Mutating a minibinder against a JmjC domain-containing protein

This site on a JmjC domain-containing protein poses a mixed chemical problem: strand backbone offers hydrogen bonds, while charged, aliphatic and aromatic side chains lie close together. A binder must accommodate them all with one fold.

Target sequence: MDTASAFEADLETFLTDMVWTFTTHCGRSAAVVWPRGEDTVVPALIAAHEQHGSARRDLALDFAERLGTLVEHRTRARYRTVAAGDSTEGTPVAADTFLLPLRGAVEARLTPLGSDWPAGVCGLRHRLRAGEVLFLPAGFNCALSTRSQALVLELTLSRREPDQVTTDRSSPV

Starting binder, 74 residues: MEIDLDELLEDFRAKKLRPIGVIVPVDGPVYVILKDDDGDVWIFEVKDDGFEEVAYVKGSPEDFLEVLKKFFKR

A model of the two together, with the target as the first chain:
Amino acid sequence: MDTASAFEADLETFLTDMVWTFTTHCGRSAAVVWPRGEDTVVPALIAAHEQHGSARRDLALDFAERLGTLVEHRTRARYRTVAAGDSTEGTPVAADTFLLPLRGAVEARLTPLGSDWPAGVCGLRHRLRAGEVLFLPAGFNCALSTRSQALVLELTLSRREPDQVTTDRSSPV
Amino acid sequence: MEIDLDELLEDFRAKKLRPIGVIVPVDGPVYVILKDDDGDVWIFEVKDDGFEEVAYVKGSPEDFLEVLKKFFKR
């Protein structure tokens, strides 16, 4: 049996489900999805983060670039360790964002941008676990909290610029 | 009132309906998308005191996409 082929097939399936999620919901809705292939892909993303060798390929970067190519967006990947007891205020996300919990659980509280949610509903609460993926379109409100330490992969997506002219290459700060 | 999605999804799993998506539109109701043991897809709209079936699709990705497009028109 070819283990590398089996991994690549699961990775392709996982990416396909994320592409469908982005294409369906961008500009329209947040979504929680259960991508196929998660049993293979999630442990691999954890292992890639926890390996110390800088010469290895960065699976998270490769994953983000493949996703970005498929949806014609510039993507960035960032691992984030969320400390036990941390919480964030529910503020609009600046860019289309995928949150992939890899270890532990993160409680997400989603609130509507507009006032037209069904009568009596002011929000939605869900504990995101490894294997689940939360998509948030730009401008959507989401508050995150944890009771125990969690590892999350954050993917942000922005529309590609037609050119790469940059007037300010940035300062170190 | 806040929707406890964890409780809702556990109720569906007890009926052998596995979640494959939850949709939280910018404007509109929350939808839960589930797959049964036959591979067929069910879509429910979340209500104050329960849920309402709004679609049933035999397990075809093309049919599933058409249902999603109807919900995201406008």

Every structure and binding outcome here comes from computation, not measurement. Each variant is made from the current lead, initially the starting binder, and compared with it.

1. How should p.Leu5Arg rank against the current lead in predicted binding? Result: Far below it. Leu5, in the binder's first helix, packs against target Leu124 and His126 and hydrogen-bonds through its backbone to Arg125. With arginine, no reliable pose emerges. A positive charge probably suits neither this hydrophobic contact nor the target arginines nearby.

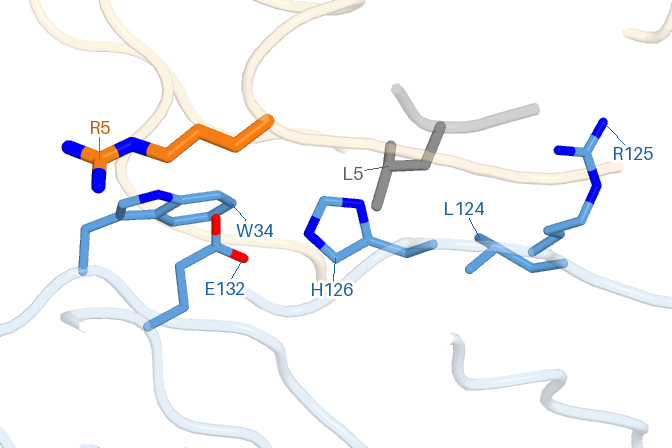
The p.Leu5Arg variant laid onto the earlier pose near target Leu124, Arg125 and His126, with the old side chain gray, the new one orange and target residues blue. Here and below, any dashes link polar atoms that lie close in one sampled model; the text goes by what most predictions agree on, which may be fewer bonds.

2. Would p.Pro19Trp + p.Ile20Trp tighten or loosen the modelled grip? Result: Loosen it. In the binder's second strand, Pro19 rests on target Trp34 and Ile20 only grazes the surface. The new Trp19 meets target Trp20 and Val33, and the binder's Trp20 meets target Val32, Trp34 and His126. However, the pose shifts and binder Val22 loses its backbone bond to target Val32, suggesting that the bulk disturbs strand pairing.

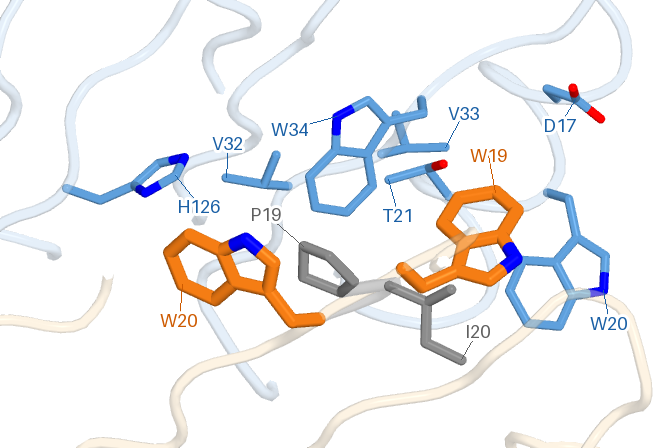
The p.Pro19Trp + p.Ile20Trp mutations near target Trp20, Val32, Val33 and Trp34, with the old binder laid onto the new pose.

3. Is p.Leu5Thr + p.Ile23Gln predicted to be a poorer binder than the current lead? Result: Yes, far poorer. Polar side chains replace binder Leu5, on target Leu124 and His126, and second-strand Ile23, on target His25. The complex cannot be modelled with confidence. Lost hydrophobic packing at position 5 would fit the arginine result, though either mutation could be responsible.

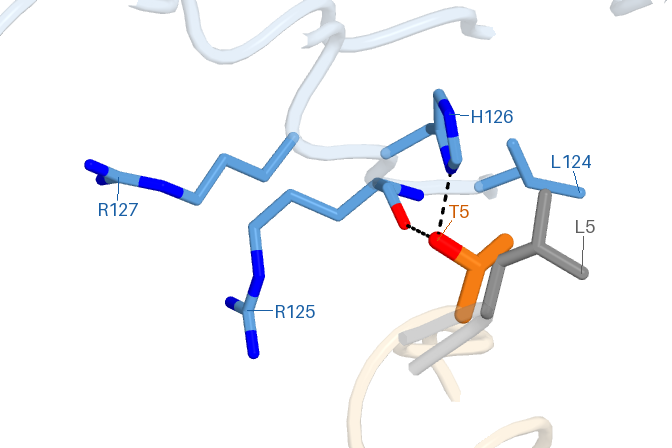
The p.Leu5Thr mutation beside target Leu124, Arg125, His126 and Arg127.

4. Where should p.Ile20Tyr rank against the current lead in predicted binding? Result: Below it. Like the isoleucine, the binder's tyrosine only brushes target Trp34, so the ring adds no useful packing. Farther away, binder Phe72 loses its backbone hydrogen bond to target Arg28. The local contacts do not explain the decline.

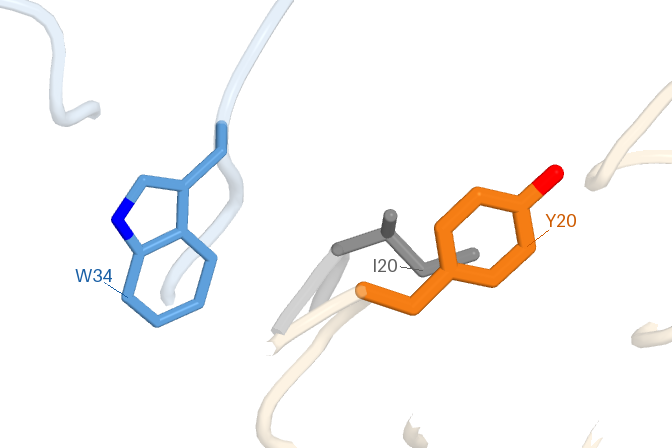
The p.Ile20Tyr mutation beside target Trp34.

5. Would p.Val24Phe + p.Lys69Tyr strengthen or weaken the predicted hold? Result: Strengthen it, and this variant becomes the current lead. In the binder's second strand, Phe24 keeps valine's backbone bond to target Ala30 and its packing on Ala30, Leu110 and Phe140, while trading Trp117 for Pro112, Gly123 and Leu124. In the second helix, Tyr69 lies against target Trp20, where lysine had no lasting contact. Both rings plausibly bury more nonpolar surface, but their contributions cannot be separated.

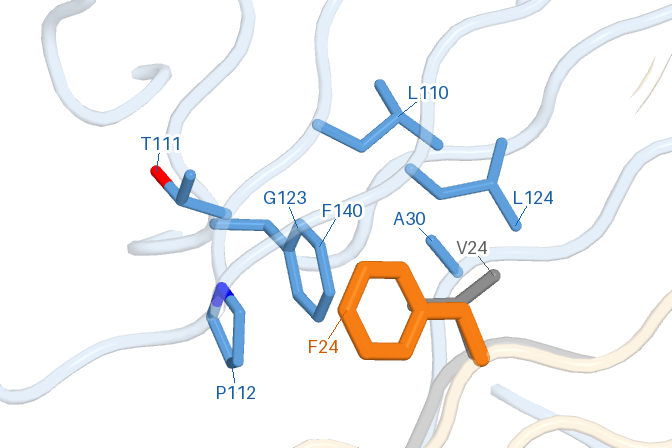
The p.Val24Phe mutation among target Ala30, Leu110, Pro112, Leu124 and Phe140.

6. Is p.Glu2Ala expected to bind more poorly than the current lead? Result: Yes, much more poorly. Glu2, in the binder's first strand, forms salt bridges with target Arg109 and Arg125 and packs along Gly123 to Arg125. Alanine merely skims target Cys122 and Gly123. This basic patch apparently needs glutamate's charge, its reach, or both.

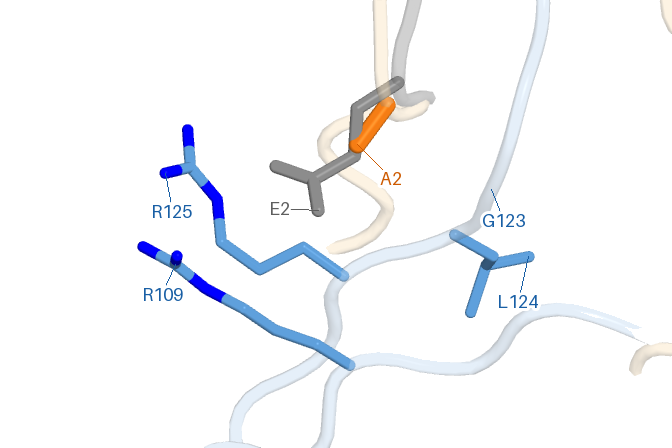
The p.Glu2Ala mutation near target Arg109, Gly123, Leu124 and Arg125.

7. How should p.Asp6Lys rank against the current lead in modelled binding? Result: Well below it. Asp6, in the binder's first helix, hydrogen-bonds to target His126 and the backbone of Arg127, and packs on both. Lysine holds no stable contact. It cannot accept hydrogen bonds as a carboxylate does, and target Arg127 may repel it.

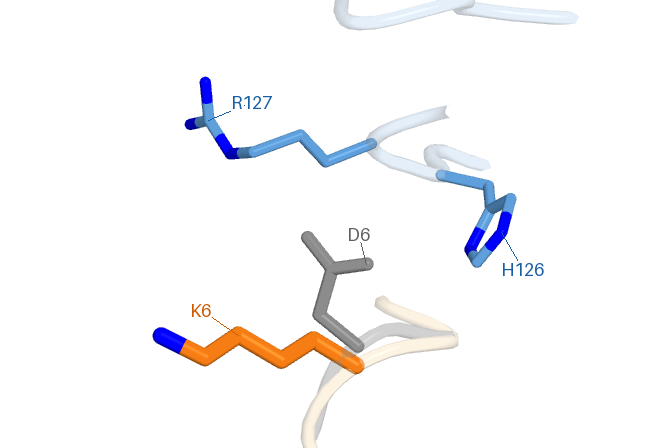
The p.Asp6Lys mutation near target His126 and Arg127.

8. Would p.Asp6Gly + p.Phe24Tyr tighten or loosen the computed grip? Result: Loosen it greatly. Binder Gly6 gives up aspartate's hydrogen bonds to target His126 and Arg127. Binder Tyr24 stays on target Ala30, Leu110 and Leu124 but leaves Pro112, Gly123 and Phe140. Its hydroxyl may suit this nonpolar pocket poorly, although the missing aspartate could account for the whole drop.

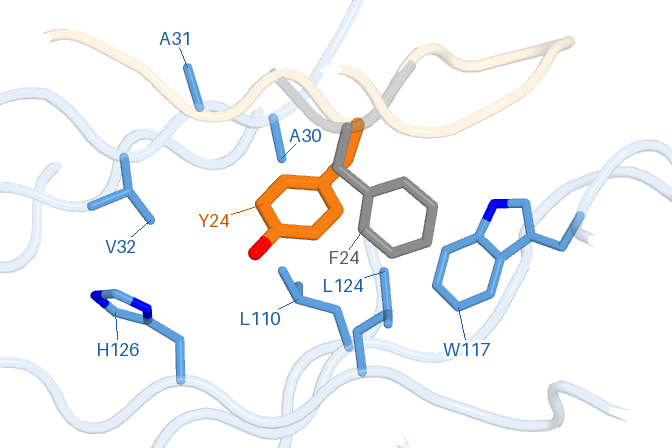
The p.Phe24Tyr mutation near target Ala30, Leu110, Trp117 and Leu124.

9. Is p.Leu9Glu a poorer binder than the current lead in the prediction? Result: Yes, by a wide margin. Leu9, in the binder's first helix, packs against target Trp34, and with glutamate the model finds no dependable pose. Burying a carboxylate against an indole ring is probably costly, even though acids suit nearby binder positions.

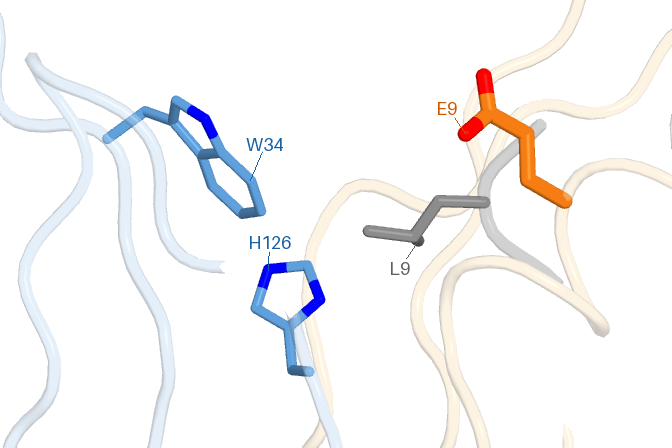
The p.Leu9Glu mutation near target Trp34 and His126.

10. Where should p.Gly21Val stand against the current lead in predicted binding? Result: Above it, so it becomes the current lead. Gly21, in the binder's second strand, hardly meets the target, whereas valine packs on target Val33. The binder's second helix also gains contacts with target Trp20, Thr23 and Thr24. Valine likely fills a gap, and its branched side chain may steady the strand.

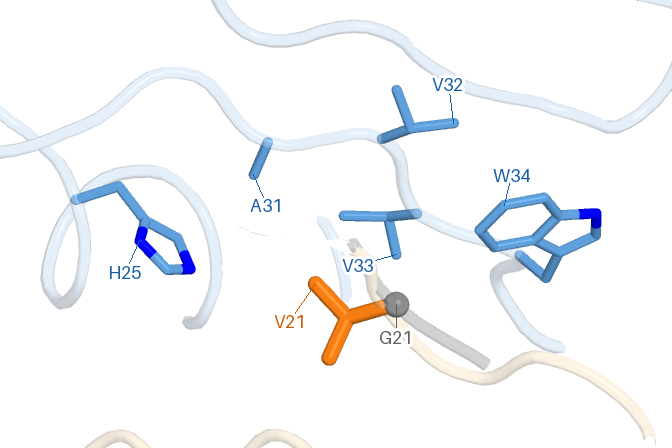
The p.Gly21Val mutation near target His25, Val32, Val33 and Trp34.

11. Would p.Pro25Lys strengthen or weaken the modelled hold? Result: Weaken it. Pro25, late in the binder's second strand, lightly touches target Arg28, Ser29, Pro112 and Phe140; lysine only grazes Ser29. Binder Ile23 also slips off target His25. With so little direct contact at stake, proline may matter mainly for shaping the backbone.

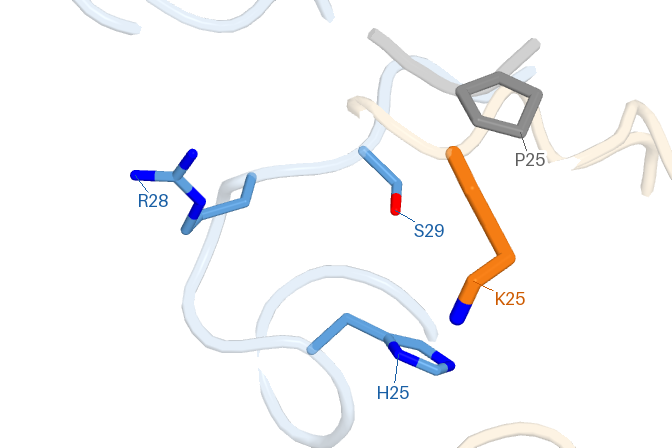
The p.Pro25Lys mutation near target His25, Arg28 and Ser29.

12. Is p.Ile3Ser + p.Phe24Trp predicted to bind less well than the current lead? Result: Yes, far less well. In the binder's first strand, Ser3 retains the backbone bonds to target Gly123 and Arg125 but loses isoleucine's packing on Cys122. Binder Trp24 touches the same target residues as phenylalanine. Lost packing at position 3 or crowding at 24 could explain the fall.

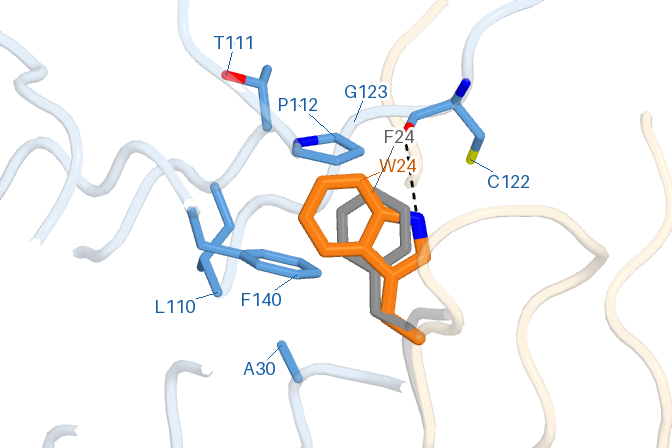
The p.Phe24Trp mutation among target Ala30, Leu110, Pro112, Gly123 and Phe140.

13. How should p.Asp27Glu rank against the current lead in computed binding? Result: About level, and it is not carried forward. Asp27, in a binder loop, only brushes target Trp117, and glutamate makes no persistent contact. The charge is unchanged, and its exact reach seems to matter little at this edge of the interface.

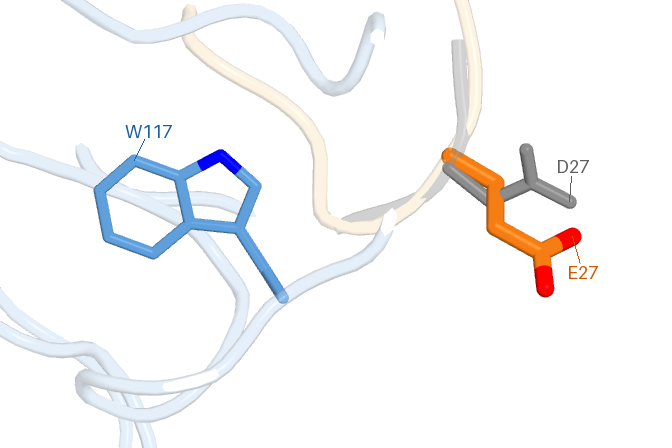
The p.Asp27Glu mutation near target Trp117.

14. Would p.Ile20Tyr + p.Phe24Ala tighten or loosen the predicted grip? Result: Loosen it. Binder Tyr20 keeps the backbone bond to target Trp34 and adds packing and a hydrogen bond with Asp17. Binder Ala24 holds only target Ala30, vacating the pocket around Leu110, Pro112 and Phe140. The empty space is a plausible cost, but p.Ile20Tyr alone also lowered the prediction for an earlier lead.

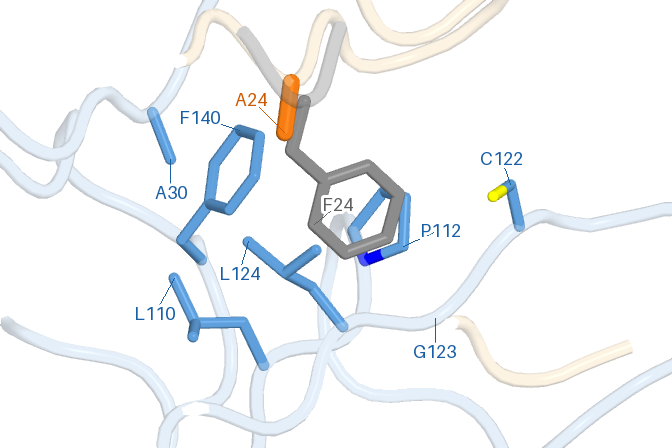
The p.Phe24Ala mutation near target Ala30, Leu110, Pro112 and Phe140.

15. Is p.Val30Ile + p.Lys73Asn expected to be a poorer binder than the current lead? Result: No, a roughly equivalent one, and the lead stays. At binder loop position 30, isoleucine packs on target Leu124 just as valine does. Near the binder's C-terminus, Asn73 skims target Thr23, Thr24 and Arg28, where lysine had no steady partner. Neither appears to add anything substantial.

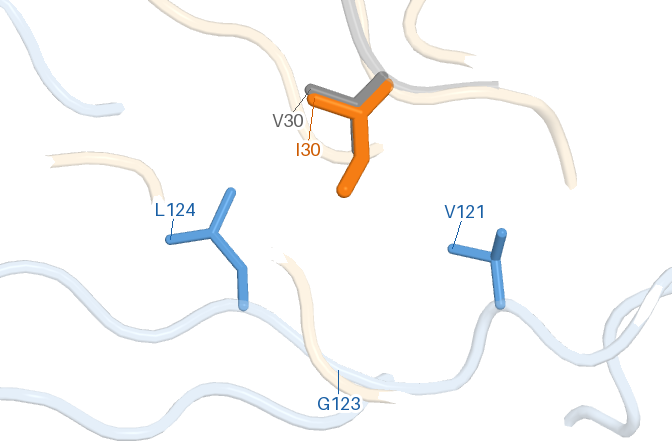
The p.Val30Ile mutation near target Val121, Gly123 and Leu124.

16. Where should p.Asp6Tyr + p.Glu66Pro rank against the current lead in predicted binding? Result: Below it. Binder Tyr6 still packs on target His126 and Arg127 and bonds to His126 through its backbone, but aspartate's hydrogen bond to Arg127 is gone. Binder Pro66 loses glutamate's contact with target Trp20 and may distort the second helix. Either mutation could contribute.

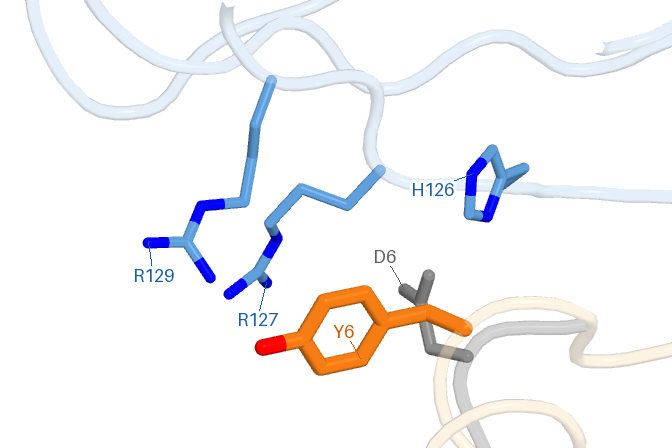
The p.Asp6Tyr mutation near target His126, Arg127 and Arg129.

17. Would p.Phe24Met + p.Val26Phe strengthen or weaken the computed hold? Result: Weaken it. Binder Met24 reaches most of phenylalanine's partners but no longer packs on target Ala30. In the adjoining binder loop, Phe26 keeps target Arg28 and Phe140 and adds Gly27, Pro137 and Gly139, yet loses valine's backbone bond to Trp117. A flexible chain may fill the pocket less well, or the new ring may displace the loop.

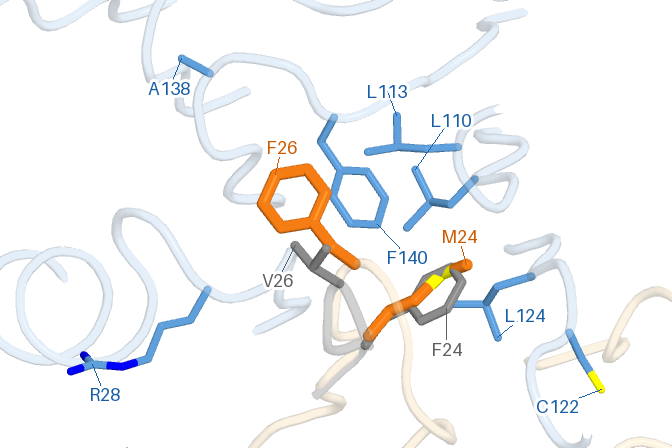
The p.Phe24Met + p.Val26Phe mutations near target Arg28, Leu110, Leu124 and Phe140.

The best design overall is variant 10, carrying p.Gly21Val + p.Val24Phe + p.Lys69Tyr. Its interface is modelled confidently, and it is predicted to bind far better than the starting binder.

Final sequence: MEIDLDELLEDFRAKKLRPIVVIFPVDGPVYVILKDDDGDVWIFEVKDDGFEEVAYVKGSPEDFLEVLYKFFKR

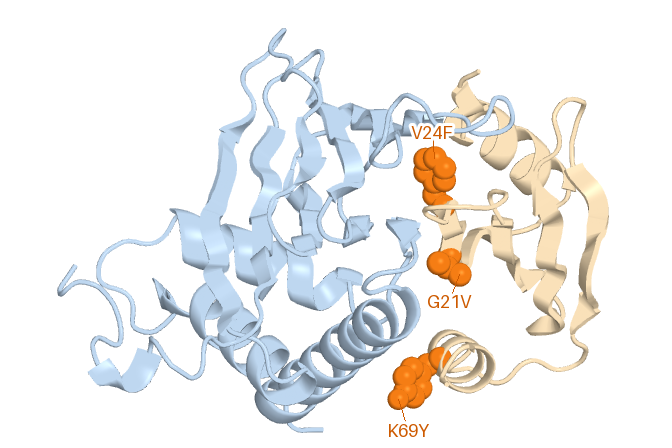
The whole final complex, with the target pale blue, the binder pale orange and side chains that differ from the start as orange spheres.

The predictions favor a binder that pairs its backbone with two stretches of the target, Gly123 to Arg125 and Arg28 to Trp34. Along the first, they favor acids: binder Glu2 against target Arg109 and Arg125, and Asp6 accepting hydrogen bonds from His126 and Arg127. Hydrophobic side chains belong close by, with binder Leu5 on target Leu124 and His126, and Leu9 on Trp34.

Along the second stretch, they favor valine at binder position 21 against target Val33, and proline at 25. Binder Phe24, in the pocket lined by target Leu110, Pro112, Leu124 and Phe140, and Tyr69, on target Trp20, are supported as a pair. No other replacement for Phe24 yields a better prediction, though each comes with a second mutation.

The predictions argue against charging the binder's leucines at 5 and 9, removing the acids at 2 and 6, or putting large rings at 20. Conservative mutations at binder positions 27, 30 and 73 appear to change little.